The binder covered a surface of the putative F-box protein PP2-B12, from rosids, made up of an exposed strand, the sheet around it and several neighboring loops. The binder was a 67-residue miniprotein with two strands and two helices.

Target sequence: MGNENVFVGLPDECVAHVISFTTPADACRLTAVCKTLNSIADSDAVWDRFLPSDHLSILSTSPTSIPSSPSKKALYMALSHRPIIIDHGRKSFQLERMSGKKCYMLSARDLTIIWGPNPEYWEWKNLPDSRFEEVAELLAVCWLEIHGMIESHKLSSNTEYGAYLVFKMREGNQSGFSVRGLVVKNAEERRDGWLEIEMGRLFVSAHQLQQLHMTLKEVERLHWKRGLIVQGIELRPSNITI

Starting binder sequence: MKKFGDGLEFQLESSEDLEKKKKLYEEYLKESNEFAEKNPPSKDEESVKKFAKKMKEFDKKWEKKLQ

Structure prediction before any mutation:
Amino acid sequence: MGNENVFVGLPDECVAHVISFTTPADACRLTAVCKTLNSIADSDAVWDRFLPSDHLSILSTSPTSIPSSPSKKALYMALSHRPIIIDHGRKSFQLERMSGKKCYMLSARDLTIIWGPNPEYWEWKNLPDSRFEEVAELLAVCWLEIHGMIESHKLSSNTEYGAYLVFKMREGNQSGFSVRGLVVKNAEERRDGWLEIEMGRLFVSAHQLQQLHMTLKEVERLHWKRGLIVQGIELRPSNITI
Amino acid sequence: MKKFGDGLEFQLESSEDLEKKKKLYEEYLKESNEFAEKNPPSKDEESVKKFAKKMKEFDKKWEKKLQ
């Protein structure tokens, strides 16, 4: 690999600058194939640029501490490895490992669910395979309506985002057919065993403050719907799975 | 807006003029939830249809304000 170092003759800070304008995946590829660049590609000068500028602000809302990291690369890897709970338990946050783009999930408690507080219609329960303390189980409604909101400044700029309903269906007593049709026709299985379905896609621009609204409705057919279990709504760059 | 069979709909949209529209949307959701809580339909079809008509009228009034 030494004969393939295209940066021969450049000062280390220039090489770090060039690498910092690539991607986390590119920097990792350099360390894997070029030992002479390893220390530069792993440096804080490179990895500080890959971290979101607001990462400390995001982490400050976590109910659990993130242990201090020995390097910016180590911090990046920790933030990409698994989601962290933020916003007093209402959301989770994770970096997409290859690009450093921000991913969020709005928990069911962060959503507005019509009749959500009413135990005749919705049951709030703890499931061990959810990242959140509570998920919402639909007992019965004739008017199914759920809203989520997030501001675009929380997301990565110049990025197409997808919004995904993260759910499962209660075994056995599943009425409401359109919700069951959702499971059968369009849902994908996640690695944690939950299902997901794409609610829509939207481009987040660099210089506009936007409010994103995610809405799920079943209000045209007024039969009583049952069996939907909502973990939350995930926002992530299109065409990825985390 | 995505529609699946049997009337299920998903919507992802954005709005500019963030502070004003965020406040209006939060007010909309609060009032919508309060209306639903005060007017639960009984299980018969006529009660359900009457509720749905009122909710749709409520939503139409808000559509202009939210745009």

All structures and binding effects described here, however plausible, were computed rather than measured. Each candidate carried a few swaps and was compared with the working design, the best found up to that point. Below, residues numbered above 100 belong to the target, and all others to the binder.

The first candidate combined L8H and A52N. On the binder's second strand, L8 had rested against L182 and L216 and made a backbone hydrogen bond to E218; on its second helix, A52 had touched W143 and L222. The substitutions greatly reduced predicted affinity for the target. N52 kept its neighbors and bonded to the V219 backbone, but H8 held no lasting contact. A polar ring probably suited the leucine's hydrophobic site poorly, although neither swap was tested alone.

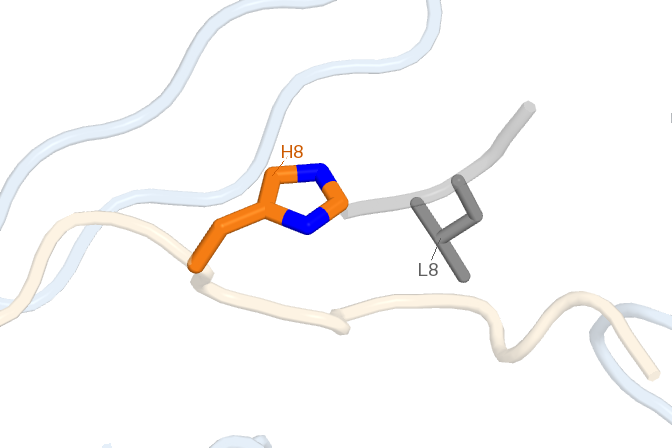
L8H with the old binder laid onto the new pose, the old side chain gray and the new orange; target residues, blue in close-ups, lie too far away to appear. Throughout, dashed lines are the polar contacts of just the one model drawn; the description keeps to bonds found in a majority of the models.

The next swaps were Y28L, K49Q and A52G. Y28 had grazed E145, H147 and K217, K49 had grazed L222, and A52 had sat against W143 and L222. The set was predicted to be unfavorable for binding. L28 lost touch with the target, Q49 stayed marginal, and G52 only brushed the alanine's partners. Glycine may have both thinned the packing and loosened the helix.

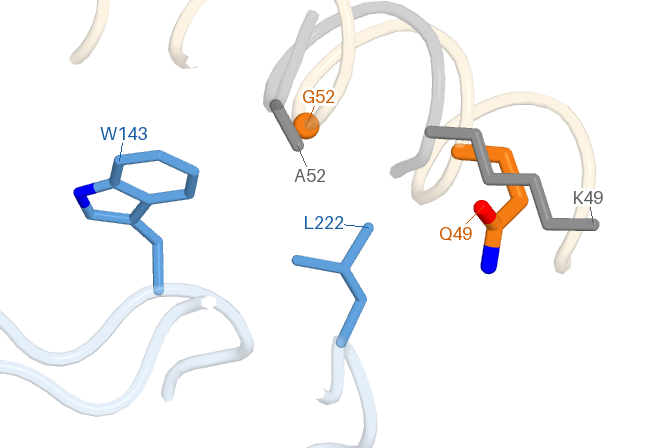
A52G and K49Q beside target W143 and L222.

A36Y and F51D altered two helical residues that had lain against W115, with F51 also touching W143. Modelled against the target, this variant showed a large loss in affinity. It could not be placed reliably, leaving its contacts unknown. A carboxylate between tryptophans, or a bulky ring where alanine had fitted, could each have been responsible.

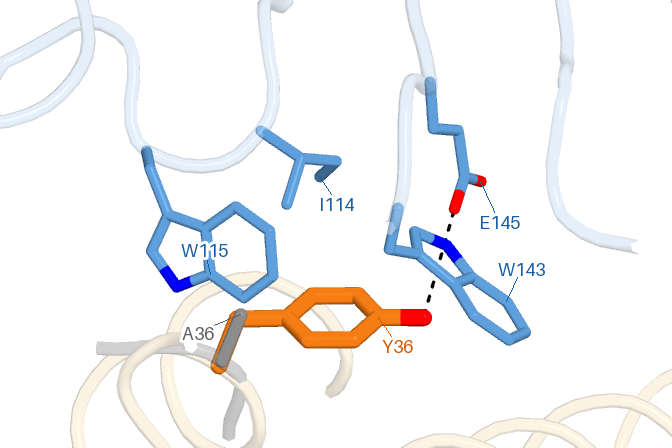
A36Y with target I114, W115, W143 and E145.

D6I, L12M and E37A came together. D6 had touched S178 and formed a salt bridge with R221, L12 had filled a pocket lined by A163, G200, R201, L202, L212 and M214, and E37 had skimmed W115 and P117. In effect, the swaps left predicted binding as it was, and they were not kept. I6 made no stable contact, M12 retained only L202, and A37 skimmed W115. These losses did not explain the neutral result, but suggested that the salt bridge was dispensable.

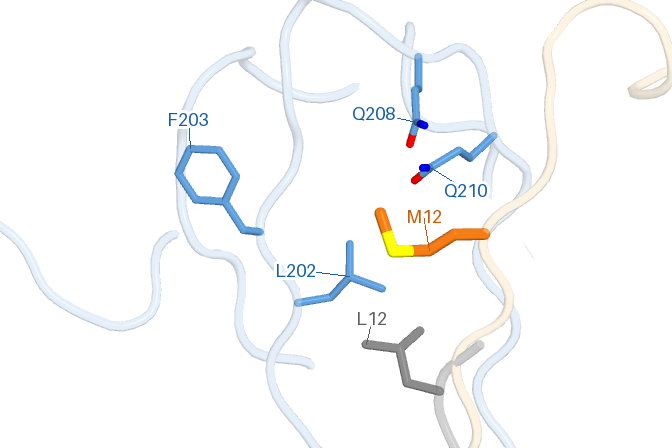
L12M with target L202, F203, Q208 and Q210, the old binder laid onto the new pose.

A36Q was paired with P41Y. Both original residues had contacted W115, and P41, in the loop between the helices, had also met W224. The substitutions reduced computed affinity. Q36 lay against I114 and W115, while Y41 kept both tryptophans and added hydrogen bonds to Y121 and C142. Meanwhile L8 lost L182 and L12 lost A163, so accommodating the larger side chains may have disturbed the binder's strand.

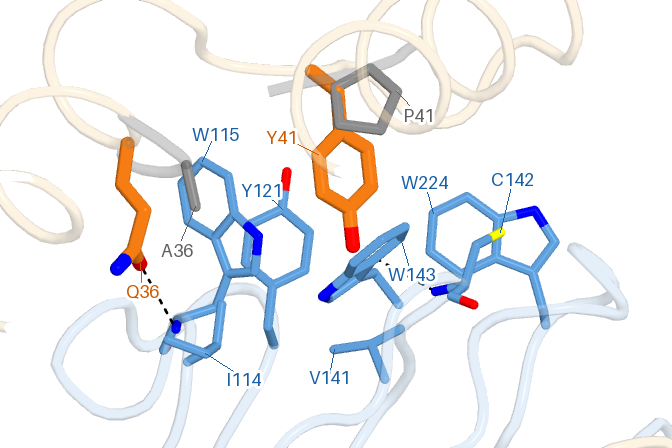
P41Y and A36Q among target I114, W115, Y121, C142 and W224.

Another candidate carried G7P and P41D. G7 had lightly contacted K217, E218, E220 and R221, and P41 had leaned on W115 and W224. The pair was strongly unfavorable for predicted binding, and no dependable arrangement of the complex emerged. Proline may have distorted the start of the second strand, while aspartate would have brought a charge to an aromatic surface.

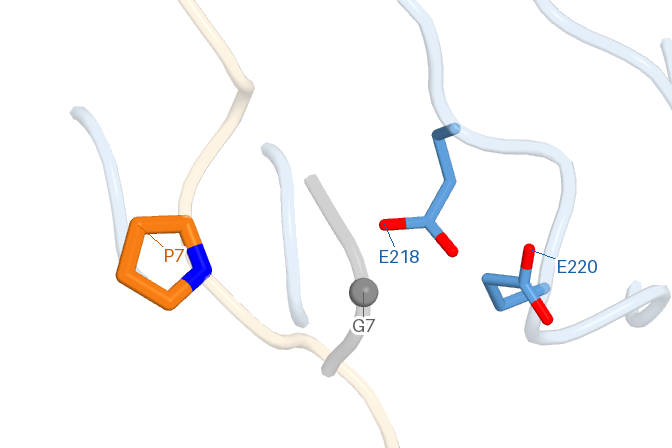
G7P near target E218 and E220, the variant laid onto the earlier design's pose.

L12M was then combined with L29R and D59E. L12 had occupied its pocket, L29 had touched T112 and H147, and D59 had paired with K217 near the like-charged E145. For this variant, the calculation gave a loss in affinity. M12 kept most of the pocket, R29 lost H147, and E59 added W143 while keeping both charged neighbors. Since L12M had appeared in a neutral candidate, the helix swaps were the likelier cause.

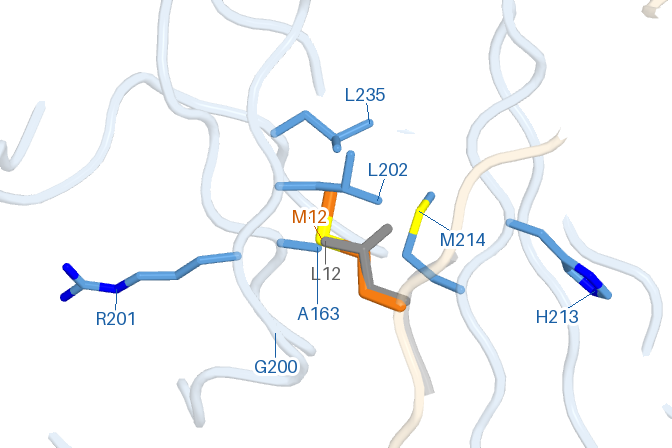
L12M among target A163, G200, R201, L202 and M214.

Q11L, E16N and Y28H followed. Q11 had paired with T215 through the backbone, E16 had hydrogen-bonded to Q208, and Y28 had been peripheral. Essentially, modelled binding stayed where it was, and the working design was retained. L11 preserved the pairing, N16 bonded to Q210 instead, and H28 made no persistent contact. Position 11 probably tolerated change because its main chain supplied the interaction.

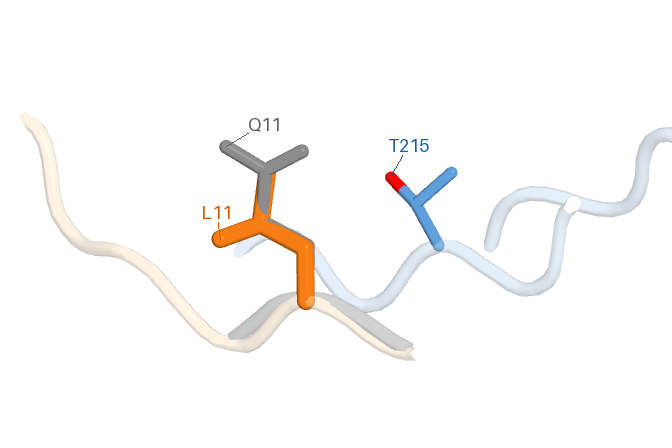
Q11L opposite target T215.

E13N and V48L changed a strand residue paired with the H213 backbone and a helix residue nestled among C142, L222 and W224. The substitutions lowered expected affinity. Both new residues kept those partners, so the local contacts offered no explanation. Elsewhere, D6 lost S178 and L12 lost A163, perhaps reflecting a subtle change in fit.

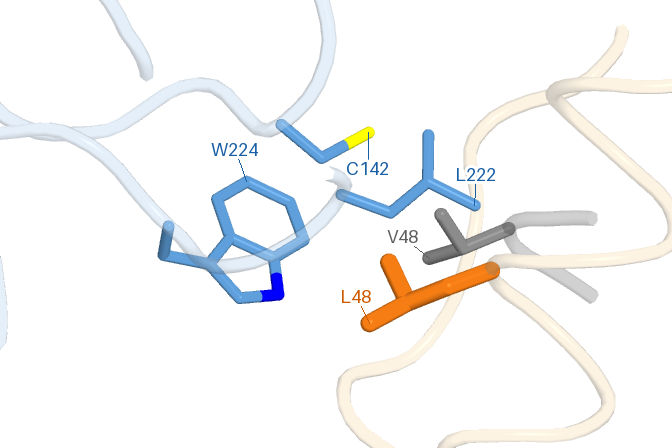
V48L among target C142, L222 and W224.

L12K and D59Y replaced the pocket leucine and the aspartate bridged to K217. The combination was computed to be unfavorable for binding. The binder shifted: K12 touched only Q210, Y59 met W143 and bonded to E145, and K2 lost its hold on E198. The cost of burying a charge plausibly kept lysine out of the largely hydrophobic pocket, although D59Y may have contributed to the loss.

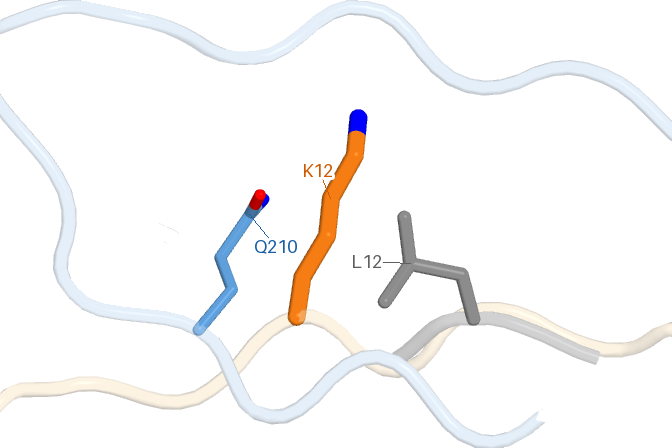
L12K beside target Q210, the old binder laid onto the new pose.

E26D was tested with K43P. E26 had just reached M149, and K43 had lain along W224 near the similarly charged R226. Against the target, the variant showed a predicted loss in affinity. D26 remained marginal, and P43 scarcely reached W224. The lysine's long aliphatic stem may have been worth more against that ring than its charge cost near R226.

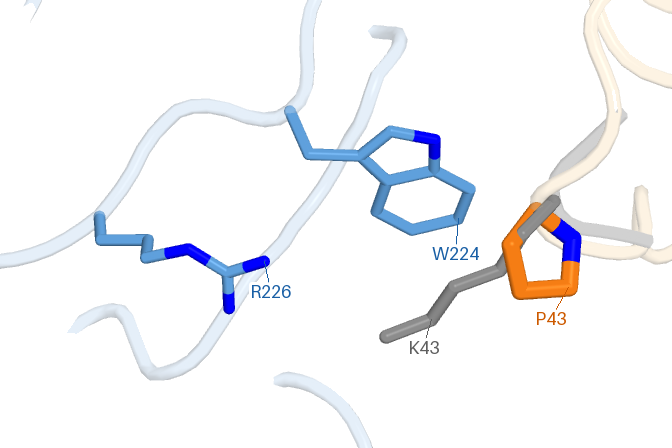
K43P with target W224 and R226.

S14L and A36Y were introduced together. S14 had touched L202 and hydrogen-bonded to Q210, and A36 had sat on W115 and bonded to it through the binder's backbone. Their net effect was to reduce modelled binding. L14 added L212 and Y36 engaged Y121, but both original hydrogen bonds disappeared. Every candidate that enlarged A36 had now fared worse, suggesting limited room there, though the swap always had company.

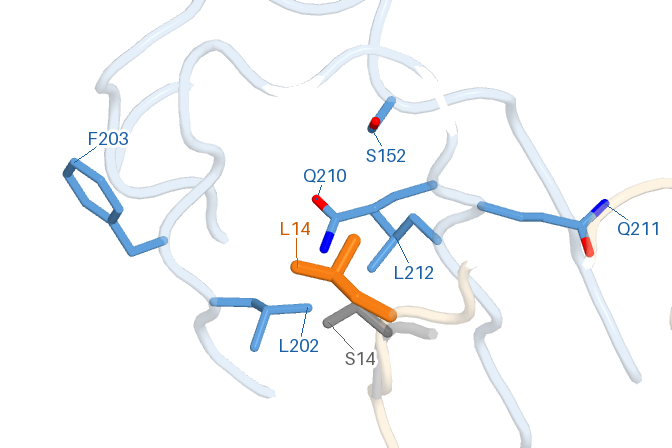
S14L with target L202, Q210, Q211 and L212.

The next candidate carried L18F, N33Q and K56R. L18 had contacted E151, Q210 and Q211; N33 had touched I114 and bonded to the W115 backbone; K56 had lain on W143 and formed a salt bridge with E220. The substitutions enhanced predicted affinity, and all three entered the working design. F18 additionally reached L209, Q33 bonded to the I113 backbone, and R56 kept W143 while trading the salt bridge for a bond to the V219 backbone. The longer polar side chains may have reached the target's main chain more comfortably, but no swap could be credited individually.

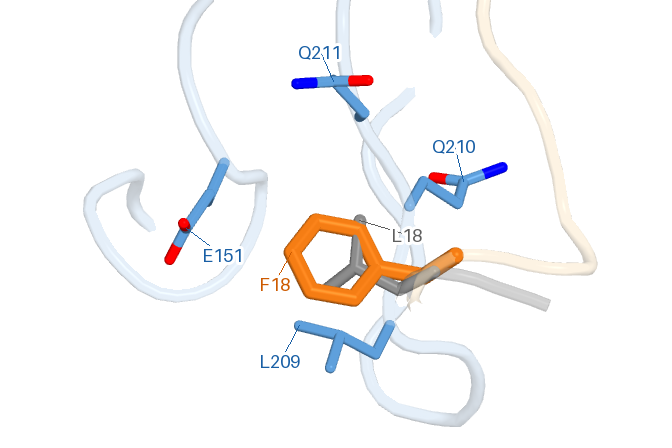
L18F among target E151, L209, Q210 and Q211.

F10M, K21L and A52R were made on this new background. F10 had nested among L165, I197, M199 and L216, K21 had lacked a regular partner, and A52 had touched W143 and L222. The set was unfavorable for binding in the prediction. M10 lost L165, and L21 remained unengaged. R52 kept its neighbors and bonded to the E220 backbone, while R56 lost its bond to V219. Poorer filling of the hydrophobic site, or interference between the nearby arginines, could have accounted for the decline.

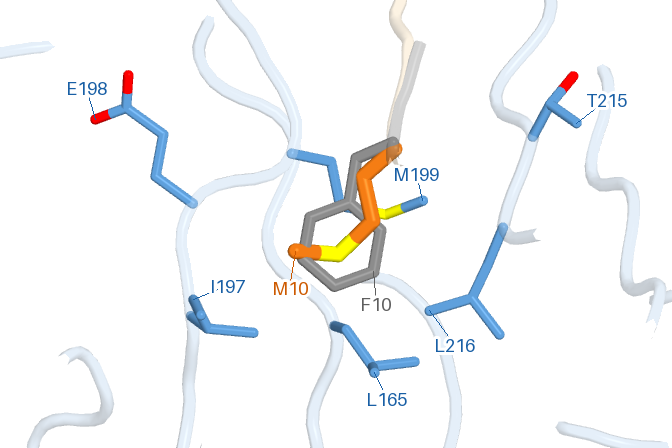
F10M among target L165, I197, M199 and L216.

F18L and P40K restored the original leucine where phenylalanine had touched E151 and L209 through Q211, and replaced a loop proline that had rested on Y121. Computed against the target, the variant showed a gain in affinity and became the working design. K40 contacted W115 and Y121 and formed a salt bridge with E120. L18 had no consistent contact, but neighboring D17 paired with the L209 backbone. The new charge pair and longer backbone pairing were both plausible contributors, and F18 was evidently not essential.

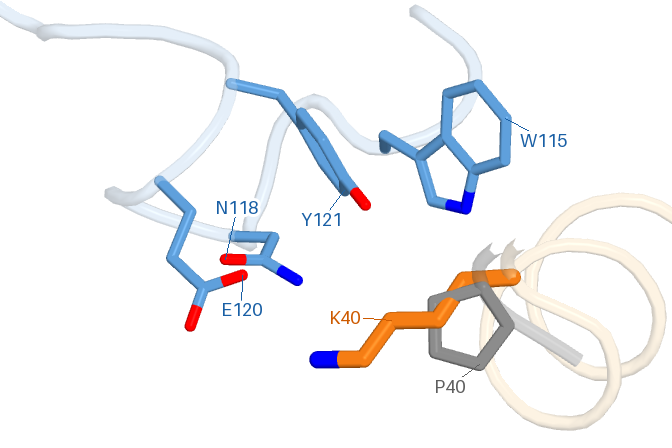
P40K with target W115, N118, E120 and Y121.

D6N and Q11A altered a loop residue that by then lay against R221 and the strand residue paired with T215. Together they boosted predicted binding, and both were carried forward. N6 made a backbone hydrogen bond to R221, and A11 kept the pairing. Asparagine may have suited the turn between the binder's strands, an advantage the earlier isoleucine would have lacked, but the two swaps were not separated.

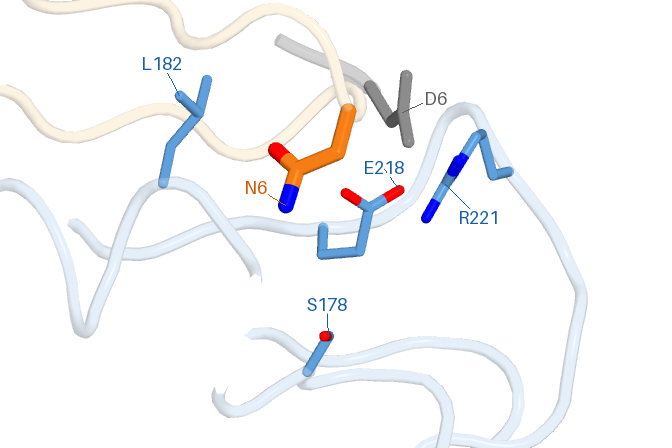
D6N with target S178, L182, E218 and R221.

K2E, G7V and L29M were applied next. K2 had bonded to the E198 backbone, G7 had brushed K217, E218 and E220, and L29 had touched T112 and H147. The substitutions reduced modelled affinity. M29 kept its partners, but E2 disengaged and the binder shifted, placing V7 against G200, L202 and M214, in the pocket L12 had used. E9 lost its backbone pairing with K217. Valine may have encouraged a different strand alignment, and E198 may have repelled the new glutamate.

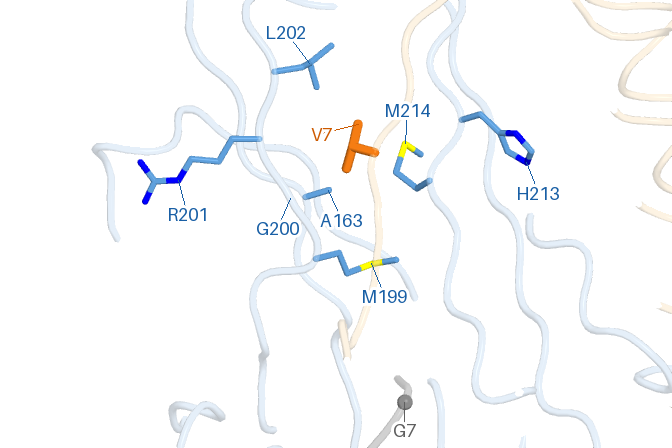
G7V with target G200, L202 and M214, the old binder laid onto the new pose.

The best design overall was therefore the candidate that introduced D6N and Q11A, which also inherited N33Q, P40K and K56R. It was predicted to bind far better than the starting design, and its interface was modelled with confidence.

Final binder sequence: MKKFGNGLEFALESSEDLEKKKKLYEEYLKESQEFAEKNKPSKDEESVKKFAKKMREFDKKWEKKLQ

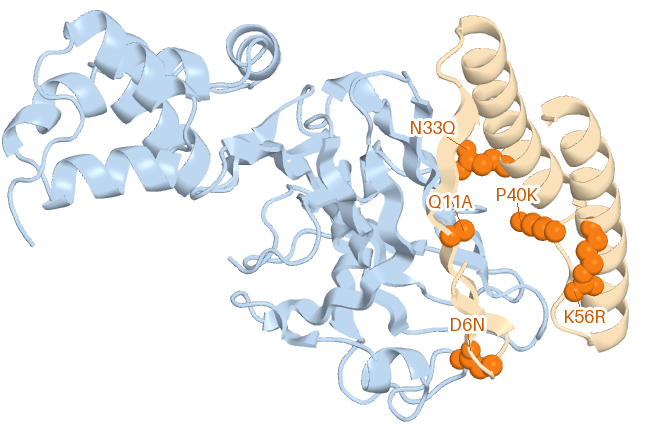
The whole final complex, with the target pale blue, the binder pale orange and side chains that differ from the start as orange spheres.

Taken together, the predictions favored a binder whose second strand paired with the target's backbone through positions 9, 11, 13 and 15, with alanine sufficient at 11. Hydrophobic side chains anchored this strand: leucine at 8 beside L216, phenylalanine at 10 reaching L165, and leucine at 12 in the pocket around L202. On the aromatic patch of W115, W143 and W224, the predictions favored compact nonpolar residues at A36, P41, V48 and A52, alongside the larger F51 and M55, while L29 covered T112 and H147. Around these, they favored lysine at 40 near E120 and at 43 along W224, asparagine in the turn at 6, and long polar side chains at 2, 33 and 56 that reached the target's backbone.

Because swaps were always made in groups, the cautions remained inferences. The predictions disfavored polar or charged residues at 8, 12, 41 and 51, added bulk at 36 and 48, proline at 43, and replacement of G7 or A52. Extra contacts alone were no guarantee of better predicted binding, particularly when the strand lost packing or alignment in exchange.